Substitutions in an antibody Fv against a Mesorhizobium DUF551 protein

The target, a DUF551 domain-containing protein from Mesorhizobium: MWNPIASAPYGRSLEVAVIDDDGLHTLIFPCEKGREGWKNATNGARVDIRPTHWRDWEPKNKQPG

The starting antibody Fv: VH: QVQLVQSGAEVKKPGSSVKVSCKASGYTSPLHDANWVRQAPGQGLEWIGQILSGFRLRNYNAKFQGRVTITVDKSTTTAYMELSSLRSEDTAVYFCAGLNKETYTYGFGYWGQGTTVTVSS VL: DIQMTQSPSSLSASVGDRVTITCKASQDINSSLAWYQQKPGKAPKFLIYYASNLGWGVPDRFSGSGSGTDFTLTISSLQPEDFATYFCQQLYSVPLTFGQGTKLEIK

Predicted structure:
């Protein structure tokens, strides 16, 4: 379940997405919403992104196939 | 399933530019999240950069900053890497690569066949 | 940038041997590490993701382990088709750097 970005909490590891006419676009790293914009939650680096949706970060440890 | 097919070999003069194409078939996600990697003769793999087009992000290895442009044409399902101001040390095989997001893998699961670029006078 | 250092740079082994290749990151990368196999004239082939998970169709004689800074690729019983060059890659942060490679040769 994807939530609209306006409801994204601060200070928590999130999976962020852009949902547009081409489909769902995700990142391979968790992001954190900060007062000064978005950060890569694994290393603290600022990322200049405009996500449209969010959900809680779940480590992707799923076996192929 | 997913295939990445690259443009043919190029021979270039120093100071010129090269634009390598990478066409995805049967799958559009690698096109939006394209990575480029090169390998000089007898050398290891070197990440050049990526485009995350849904996020409007381009990340380049600082070594190539100012000389490389990575783009995507969604209408033809093709990614491009253009490298300008070529030097002899840019002689390499250039690969496009993409993540396998269908299976939540954290690695380049899809690779093009490579494009040899030779820079010589 | 995160530097990835592989050891050894090359090794010779016989069919049936157990082979271990290591990869060391210059900083903690959690488990965001992949391994690839490359044969001459070919594109790299994906082997291992997230340090320890086998890629689709990869034989189970390949295994990966480690987290943080120290990682290992193991081939439990070397086969003739396993003679190749092996690369690790961190996917923790850009630039998504590779190790320098380990060439595995037939003894």
């Amino acid at each position: 379940m994807w939530n609209p970005i306006a409801s994204a909490p601060y200070g928590r590891s999130l999976e962020v997405a852009v949902i547009d006419d081409d489909g769902l676009h995700t990142l391979i790293f968790p992001c954190e919403k900060g007062r000064e914009g978005w950060k890569n939650a694994t290393n603290g680096a600022r990322v200049d992104i405009r996500p449209t949706h969010w959900r809680d970060w779940e480590p992707k440890n799923k076996q192929p196939g | 399933q997913v295939q990445l097919v690259q443009s043919g070999a190029e021979v270039k003069k120093p100071g010129s530019s090269v634009k390598v194409s990478c066409k995805a078939s049967g799958y559009t996600s690698p096109l939006h999240d394209a990575n480029w990697v090169r390998q000089a003769p007898g050398q290891g793999l070197e990440w050049i950069g990526q485009i995350l087009s849904g996020f409007r992000l381009r990340n380049y290895n600082a070594k190539f900053q100012g000389r490389v442009t990575i783009t995507v044409d969604k209408s033809t399902t093709t990614a491009y890497m253009e490298l300008s101001s070529l030097r002899s040390e840019d002689t390499a095989v250039y690969f496009c690569a993409g993540l396998n997001k269908e299976t939540y893998t954290y690695g380049f699961g899809y690779w093009g066949q490579g494009t040899t670029v030779t820079v010589s006078s | 940038d995160i530097q990835m250092t592989q050891s050894p740079s090359s090794l010779s082994a016989s069919v049936g041997d157990r082979v271990t290749i290591t990869c060391k990151a210059s900083q903690d990368i959690n488990s965001s590490l992949a391994w690839y196999q490359q044969k001459p004239g070919k594109a790299p082939k994906f082997l291992i993701y997230y340090a320890s998970n086998l890629g689709w169709g990869v034989p189970d004689r390949f295994s990966g382990s480690g987290s943080g800074t120290d990682f290992t690729l193991t081939i439990s019983s070397l086969q003739p088709e396993d003679f190749a060059t092996y690369f690790c890659q961190q996917l923790y942060s850009v630039p998504l750097t590779f190790g320098q490679g380990t060439k595995l040769e037939i003894k």

Residues are numbered sequentially along each chain, not by an antibody scheme. Every structure and every change in binding described here is predicted, and none is measured.

The site includes target strand residues E15 to V18, H25 and T26, with loop residues such as D22, L27, I28, T42 and I49 and the C-terminal tail. At the start, heavy-chain F55 lies across the strands, heavy-chain K74 forms a salt bridge with target D22, and heavy-chain K101 hydrogen-bonds to the backbone of target T26. The light chain reaches target I28, T42 and the tail.

Does heavy-chain Y106F sacrifice binding strength? No, predicted strength is preserved. This CDR-H3 tyrosine rests against target I28 and K60, and phenylalanine keeps both contacts, so the hydroxyl appears to add little. With nothing gained, the starting design remains the best design so far.

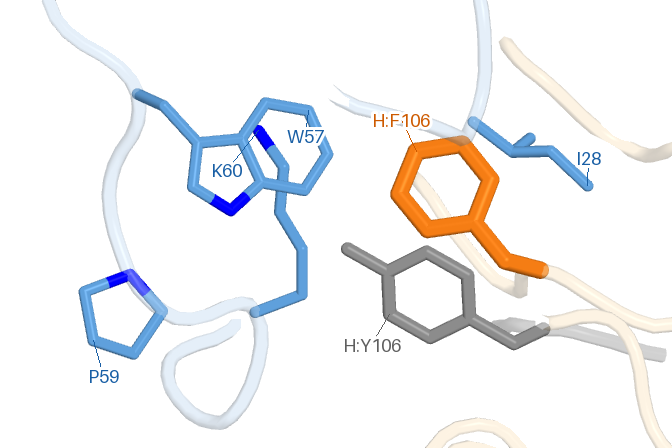
Heavy-chain Y106F, with the old side chain in gray, the new one in orange, and target I28, W57, P59 and K60 in blue. The close-ups each come from a single predicted structure, whose polar contacts are dashed; the text counts only contacts that most of the models share.

Heavy-chain F55L: keep or toss? Toss, since predicted binding worsens. In CDR-H2, the phenylalanine touches target V16, A17, V18, H25, T26, L27 and I49, a largely hydrophobic patch. The variant has no reliable modelled pose, but leucine is also hydrophobic, so the likely loss is the size and flat shape of the ring.

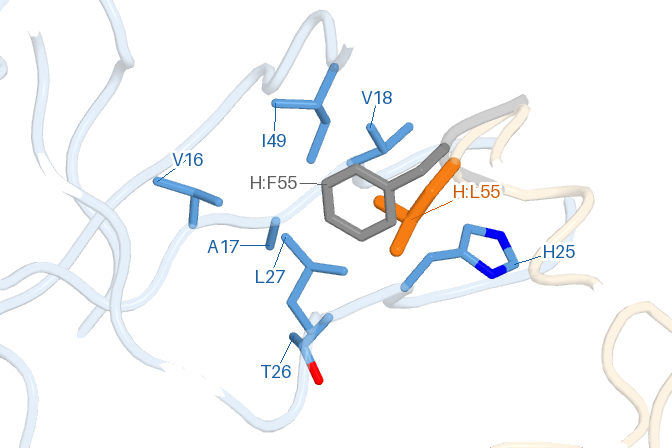
Heavy-chain F55L among target V16, V18, H25, L27 and I49.

True or false: a variant with heavy-chain F55A and T103F and light-chain W56K binds about as well as the best design so far? False, as it is predicted to bind far worse. Beforehand, heavy-chain T103 in CDR-H3 only grazes target P64, and light-chain W56 in CDR-L2 makes no lasting contact. The new contacts are uncertain. Cutting the well-packed F55 ring down to a methyl group is the likeliest cause, though the three substitutions cannot be separated.

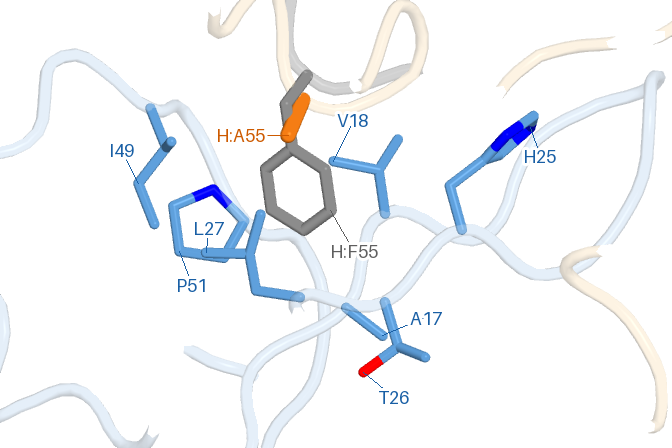
Heavy-chain F55A with target V18, H25, L27, I49 and P51.

Is a variant with heavy-chain Y106P and light-chain S52D and Y92F expected to keep, gain or lose binding? It is likely to keep it, and is not carried forward. Proline gives up the contacts with target I28 and K60, while light-chain position 52 in CDR-L2 has no stable contact either way. In CDR-L3, F92 loses the tyrosine's hydrogen bond to the target T42 backbone but lies against T42 and N43. The lost contacts seem either minor or offset.

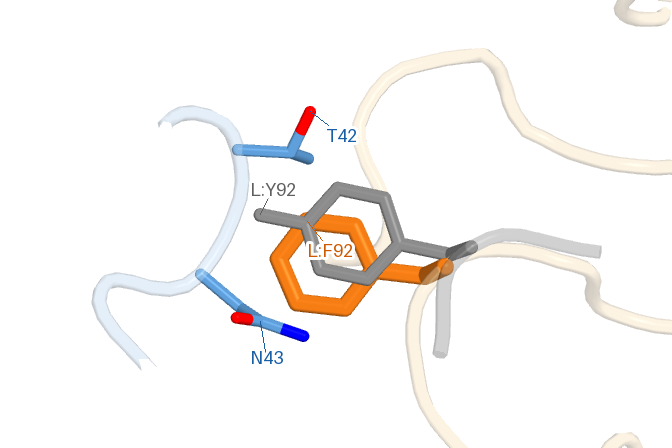
Light-chain Y92F beside target T42 and N43.

Would I regret ordering heavy-chain Y104E and Y106V with light-chain N53S? Not really, since predicted binding is about unchanged, though the starting design stays in place. Valine retains target I28 but not K60, serine in CDR-L2 loses faint contacts with target N61 and Q63, and neither residue at heavy-chain 104 engages the target steadily. The pose shifts, and heavy-chain L57 leaves target I49. Heavy-chain position 106 again looks tolerant.

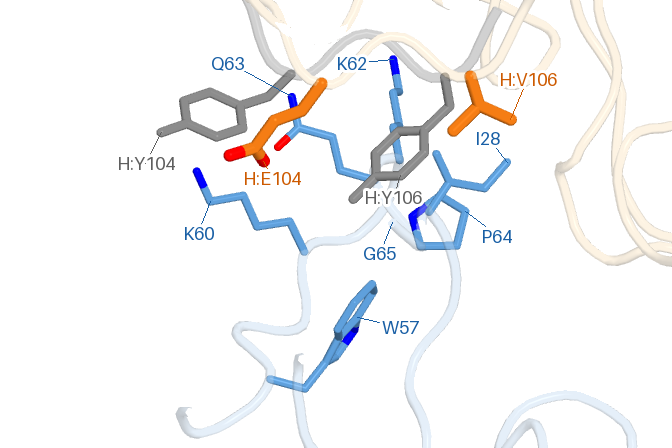
Heavy-chain Y106V and Y104E with target I28, W57, K60 and K62 to G65.

Do heavy-chain F55V and Y104E together sacrifice binding strength? Yes, predicted strength falls sharply, and no dependable pose emerges. Y104E was tolerated in the previous variant, which points to F55V. A short, branched valine probably cannot span the patch from target V16 to I49 as the ring does.

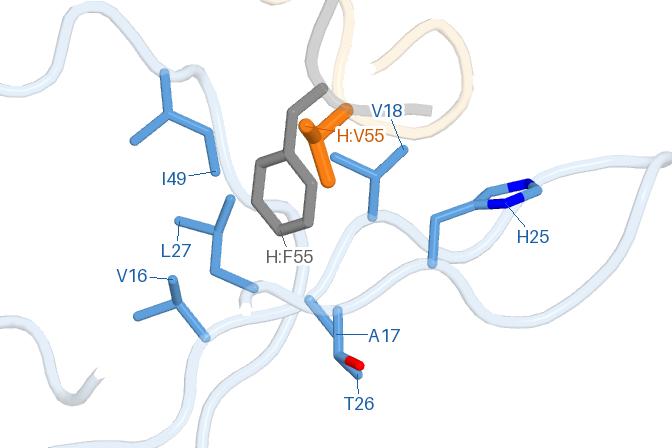
Heavy-chain F55V with target V16, V18, H25, L27 and I49.

Heavy-chain F55Y: keep or toss? Toss, because computed binding is far worse. The only addition is a hydroxyl, yet the variant can no longer be placed on the target with confidence. The phenylalanine plausibly fits so snugly that an extra polar group finds neither room nor a hydrogen-bond partner. An aromatic ring alone is not enough.

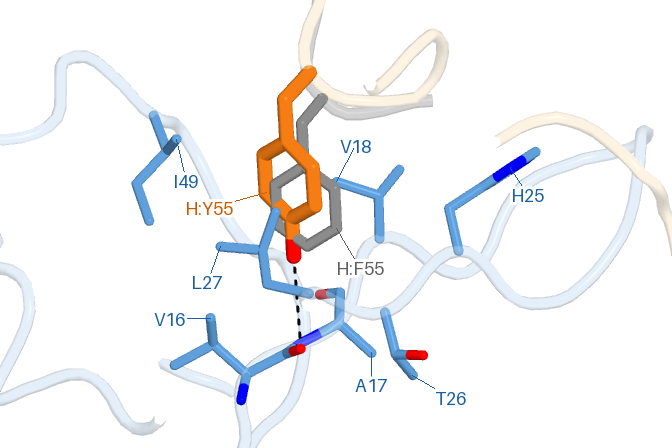
Heavy-chain F55Y among target V16 to V18, H25 to L27 and I49.

Suppose heavy-chain F55Y with light-chain Y49N and W56F is claimed to match the best design so far. True or false? False, as predicted binding is far weaker. Light-chain Y49, a framework residue, originally hydrogen-bonds to the target K62 backbone and touches P64, while W56 has no regular partner. The variant's pose is unresolved. Since F55Y alone produces a large loss, this says little about the light-chain substitutions.

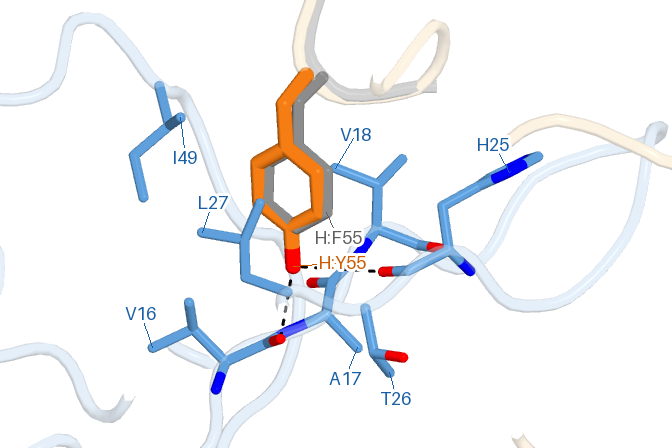
Heavy-chain F55Y with target V16, V18, H25, L27 and I49.

Should we expect heavy-chain G54L with T105I to keep, gain or lose binding? It is likely to lose a great deal. G54, next to F55 in CDR-H2, just brushes target V18 and H25, and T105 in CDR-H3 brushes target P64. No trustworthy pose shows what replaces these contacts. A side chain in place of glycine could crowd the target or reshape the loop carrying F55, although T105I may also contribute.

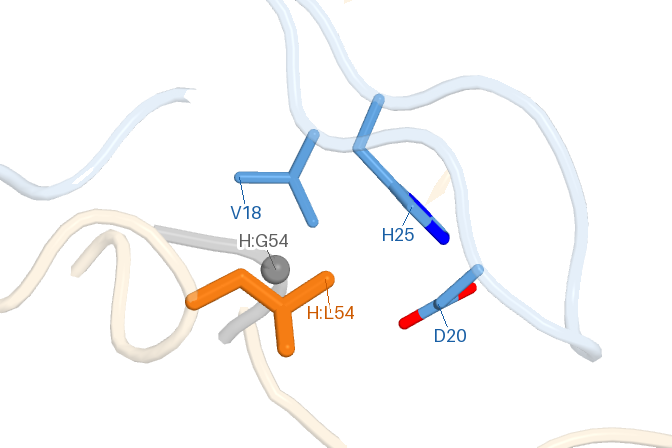
Heavy-chain G54L near target V18, D20 and H25.

Would I regret ordering heavy-chain G54Q and T105L with light-chain Y92F? Probably, since modelled binding gets far worse and the pose is again uncertain. Y92F was tolerated earlier, so suspicion falls on the heavy chain. Polar glutamine and nonpolar leucine both appear in failing variants, consistent with a lack of space by target V18 and H25. However, position 105 changes both times, so the glycine's role is not isolated.

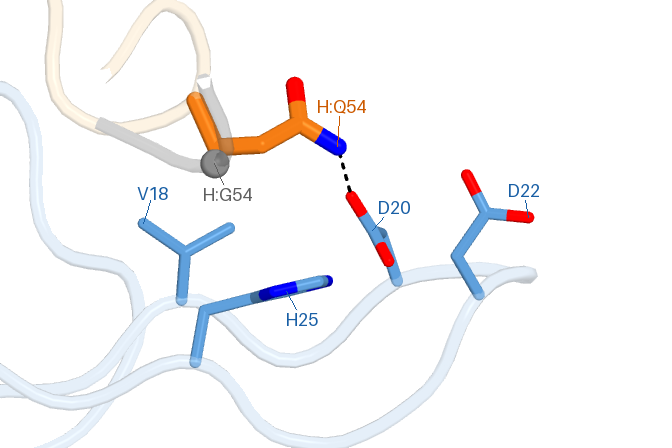
Heavy-chain G54Q near target V18, D20, D22 and H25.

Does heavy-chain H32D with light-chain S31N sacrifice binding strength? No, predicted strength improves, and this becomes the best design so far. In CDR-H1, histidine lay against target D22 and H25. Aspartate leaves D22, stays against H25 and adds a hydrogen bond to it, a natural pairing for a carboxylate and an imidazole. Light-chain N31 in CDR-L1 gains only a glancing contact with target N61.

The pose also shifts: heavy-chain K101 gains target I28, light-chain L91 loses it, and heavy-chain L57 loses target I49. The new hydrogen bond is a plausible source of the gain, but neither substitution is tested alone.

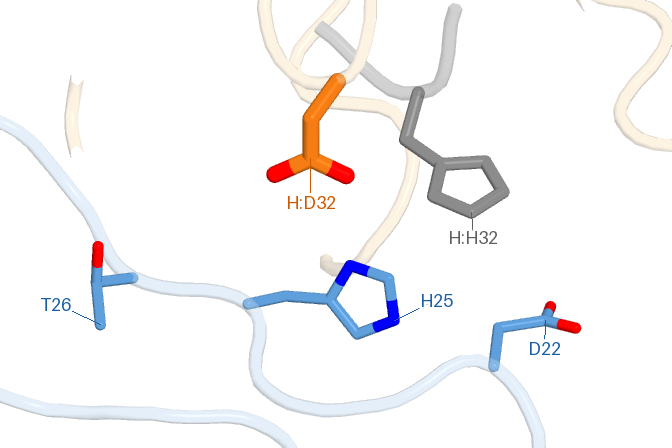
Heavy-chain H32D with target D22, H25 and T26.

Heavy-chain L99E with Y104L: keep or toss? Toss, as predicted binding worsens greatly. In the pose of the best design so far, Y104 now hydrogen-bonds to target E15 and R55 and leans on E15 and K60. Leucine keeps only K60. Also in CDR-H3, glutamate at 99 still touches target I28, but sets a charge against a hydrophobic side chain. The pose moves, parting heavy-chain K101 from I28 and giving light-chain Y92 a backbone hydrogen bond to target T42. Either substitution could explain the loss.

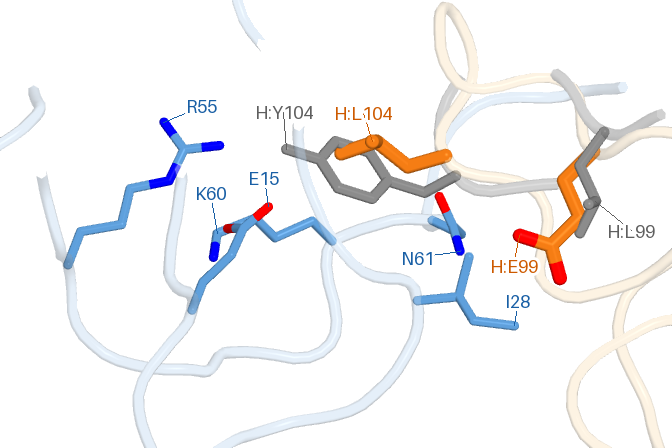
Heavy-chain Y104L and L99E with target E15, I28, R55 and K60.

True or false: the heavy-chain Y104K variant and the best design so far bind about equally? False, as the variant is predicted to bind better, and Y104K is carried forward. Lysine trades the tyrosine's hydrogen bonds and packing for a salt bridge with target E15. It also comes close to the positive target R55, but the attraction apparently outweighs that repulsion. Glutamate may have been harmless here earlier because the position was not then engaged.

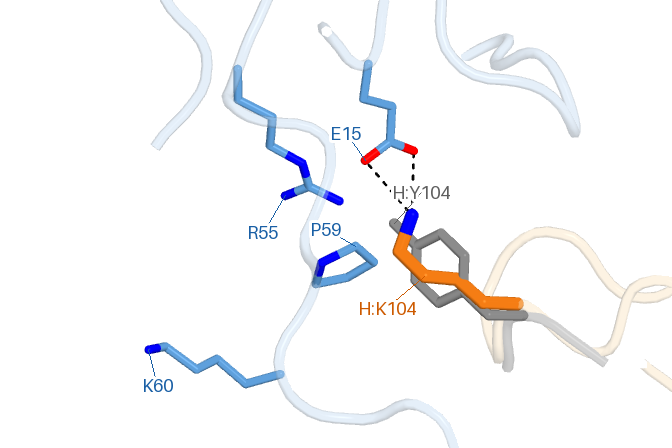
Heavy-chain Y104K with target E15, R55, P59 and K60.

Is heavy-chain K101T with light-chain N30K expected to keep, gain or lose binding? It is likely to lose heavily, so neither is retained. K101 in CDR-H3 hydrogen-bonds to the target T26 backbone and lies along T26 and I28, whereas the shorter threonine scarcely reaches T26 and L27. Heavy-chain D32 also loses its packing against target H25.

There are gains: light-chain position 30 in CDR-L1, previously unengaged, hydrogen-bonds to the target T42 backbone, and heavy-chain K104 leaves target R55, touches W57 and bonds to the L27 backbone. These seem unable to make up for the missing lysine.

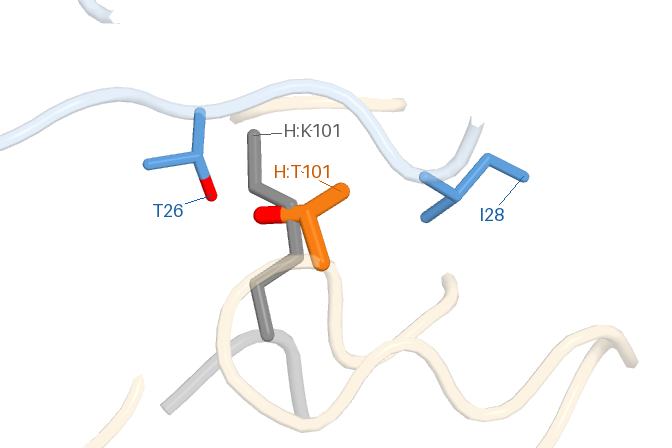
Heavy-chain K101T beside target T26 and I28.

Would I regret ordering heavy-chain L99I with light-chain N30K and Y92F? No, predicted binding improves, and all three are kept. Isoleucine preserves the hydrophobic contact with target I28. F92 lies against target T42 and N43 and makes a backbone hydrogen bond to N43, just as tyrosine does in this pose. The one new interaction is the hydrogen bond from K30 to the target T42 backbone, which may explain the gain, though subtler packing changes could share the credit. The result also supports K101T as the cause of the previous loss.

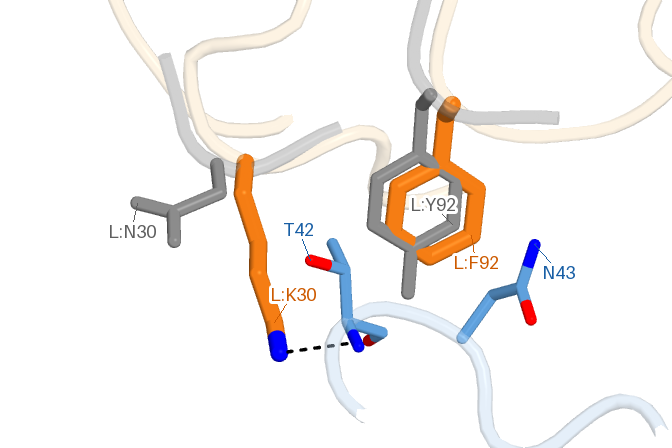
Light-chain Y92F and N30K beside target T42 and N43.

The best design overall carries heavy-chain H32D, L99I and Y104K and light-chain N30K, S31N and Y92F. It is predicted to bind far better than the start, with a confidently modelled interface.

Its sequence: VH: QVQLVQSGAEVKKPGSSVKVSCKASGYTSPLDDANWVRQAPGQGLEWIGQILSGFRLRNYNAKFQGRVTITVDKSTTTAYMELSSLRSEDTAVYFCAGINKETKTYGFGYWGQGTTVTVSS VL: DIQMTQSPSSLSASVGDRVTITCKASQDIKNSLAWYQQKPGKAPKFLIYYASNLGWGVPDRFSGSGSGTDFTLTISSLQPEDFATYFCQQLFSVPLTFGQGTKLEIK

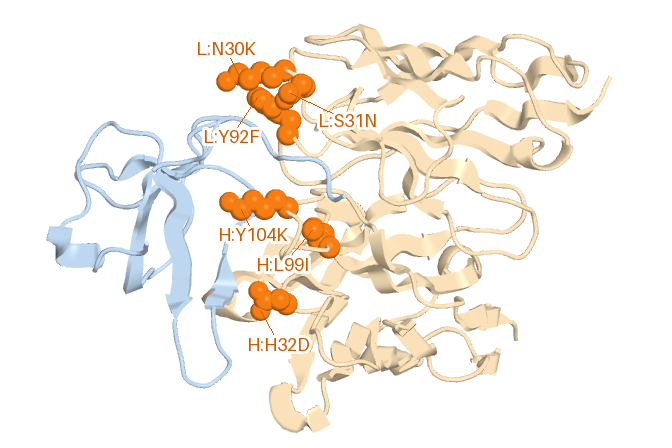
The final complex, with the target in pale blue, the binder in pale orange, and side chains that differ from the start as orange spheres.

Against this target, the predictions favor phenylalanine at heavy-chain 55, covering the hydrophobic patch around target V16, V18, L27 and I49. Around it they favor polar partners: lysine at heavy-chain 101 for the target T26 backbone, lysine at heavy-chain 104 for target E15 and, less certainly, aspartate at heavy-chain 32 for target H25 and lysine at light-chain 30 for the target T42 backbone. Heavy-chain 99 appears to need a hydrophobic side chain against target I28. The salt bridge from heavy-chain K74 to target D22 persists but is untested, while heavy-chain 106 and the hydroxyl at light-chain 92 seem to leave room for change.

The predictions argue against shrinking heavy-chain F55 or adding a hydroxyl to it. On the weaker evidence of combined substitutions, they also discourage enlarging heavy-chain G54 and T105 together, shortening heavy-chain K101, and pairing a charge at heavy-chain 99 with a nonpolar residue at heavy-chain 104.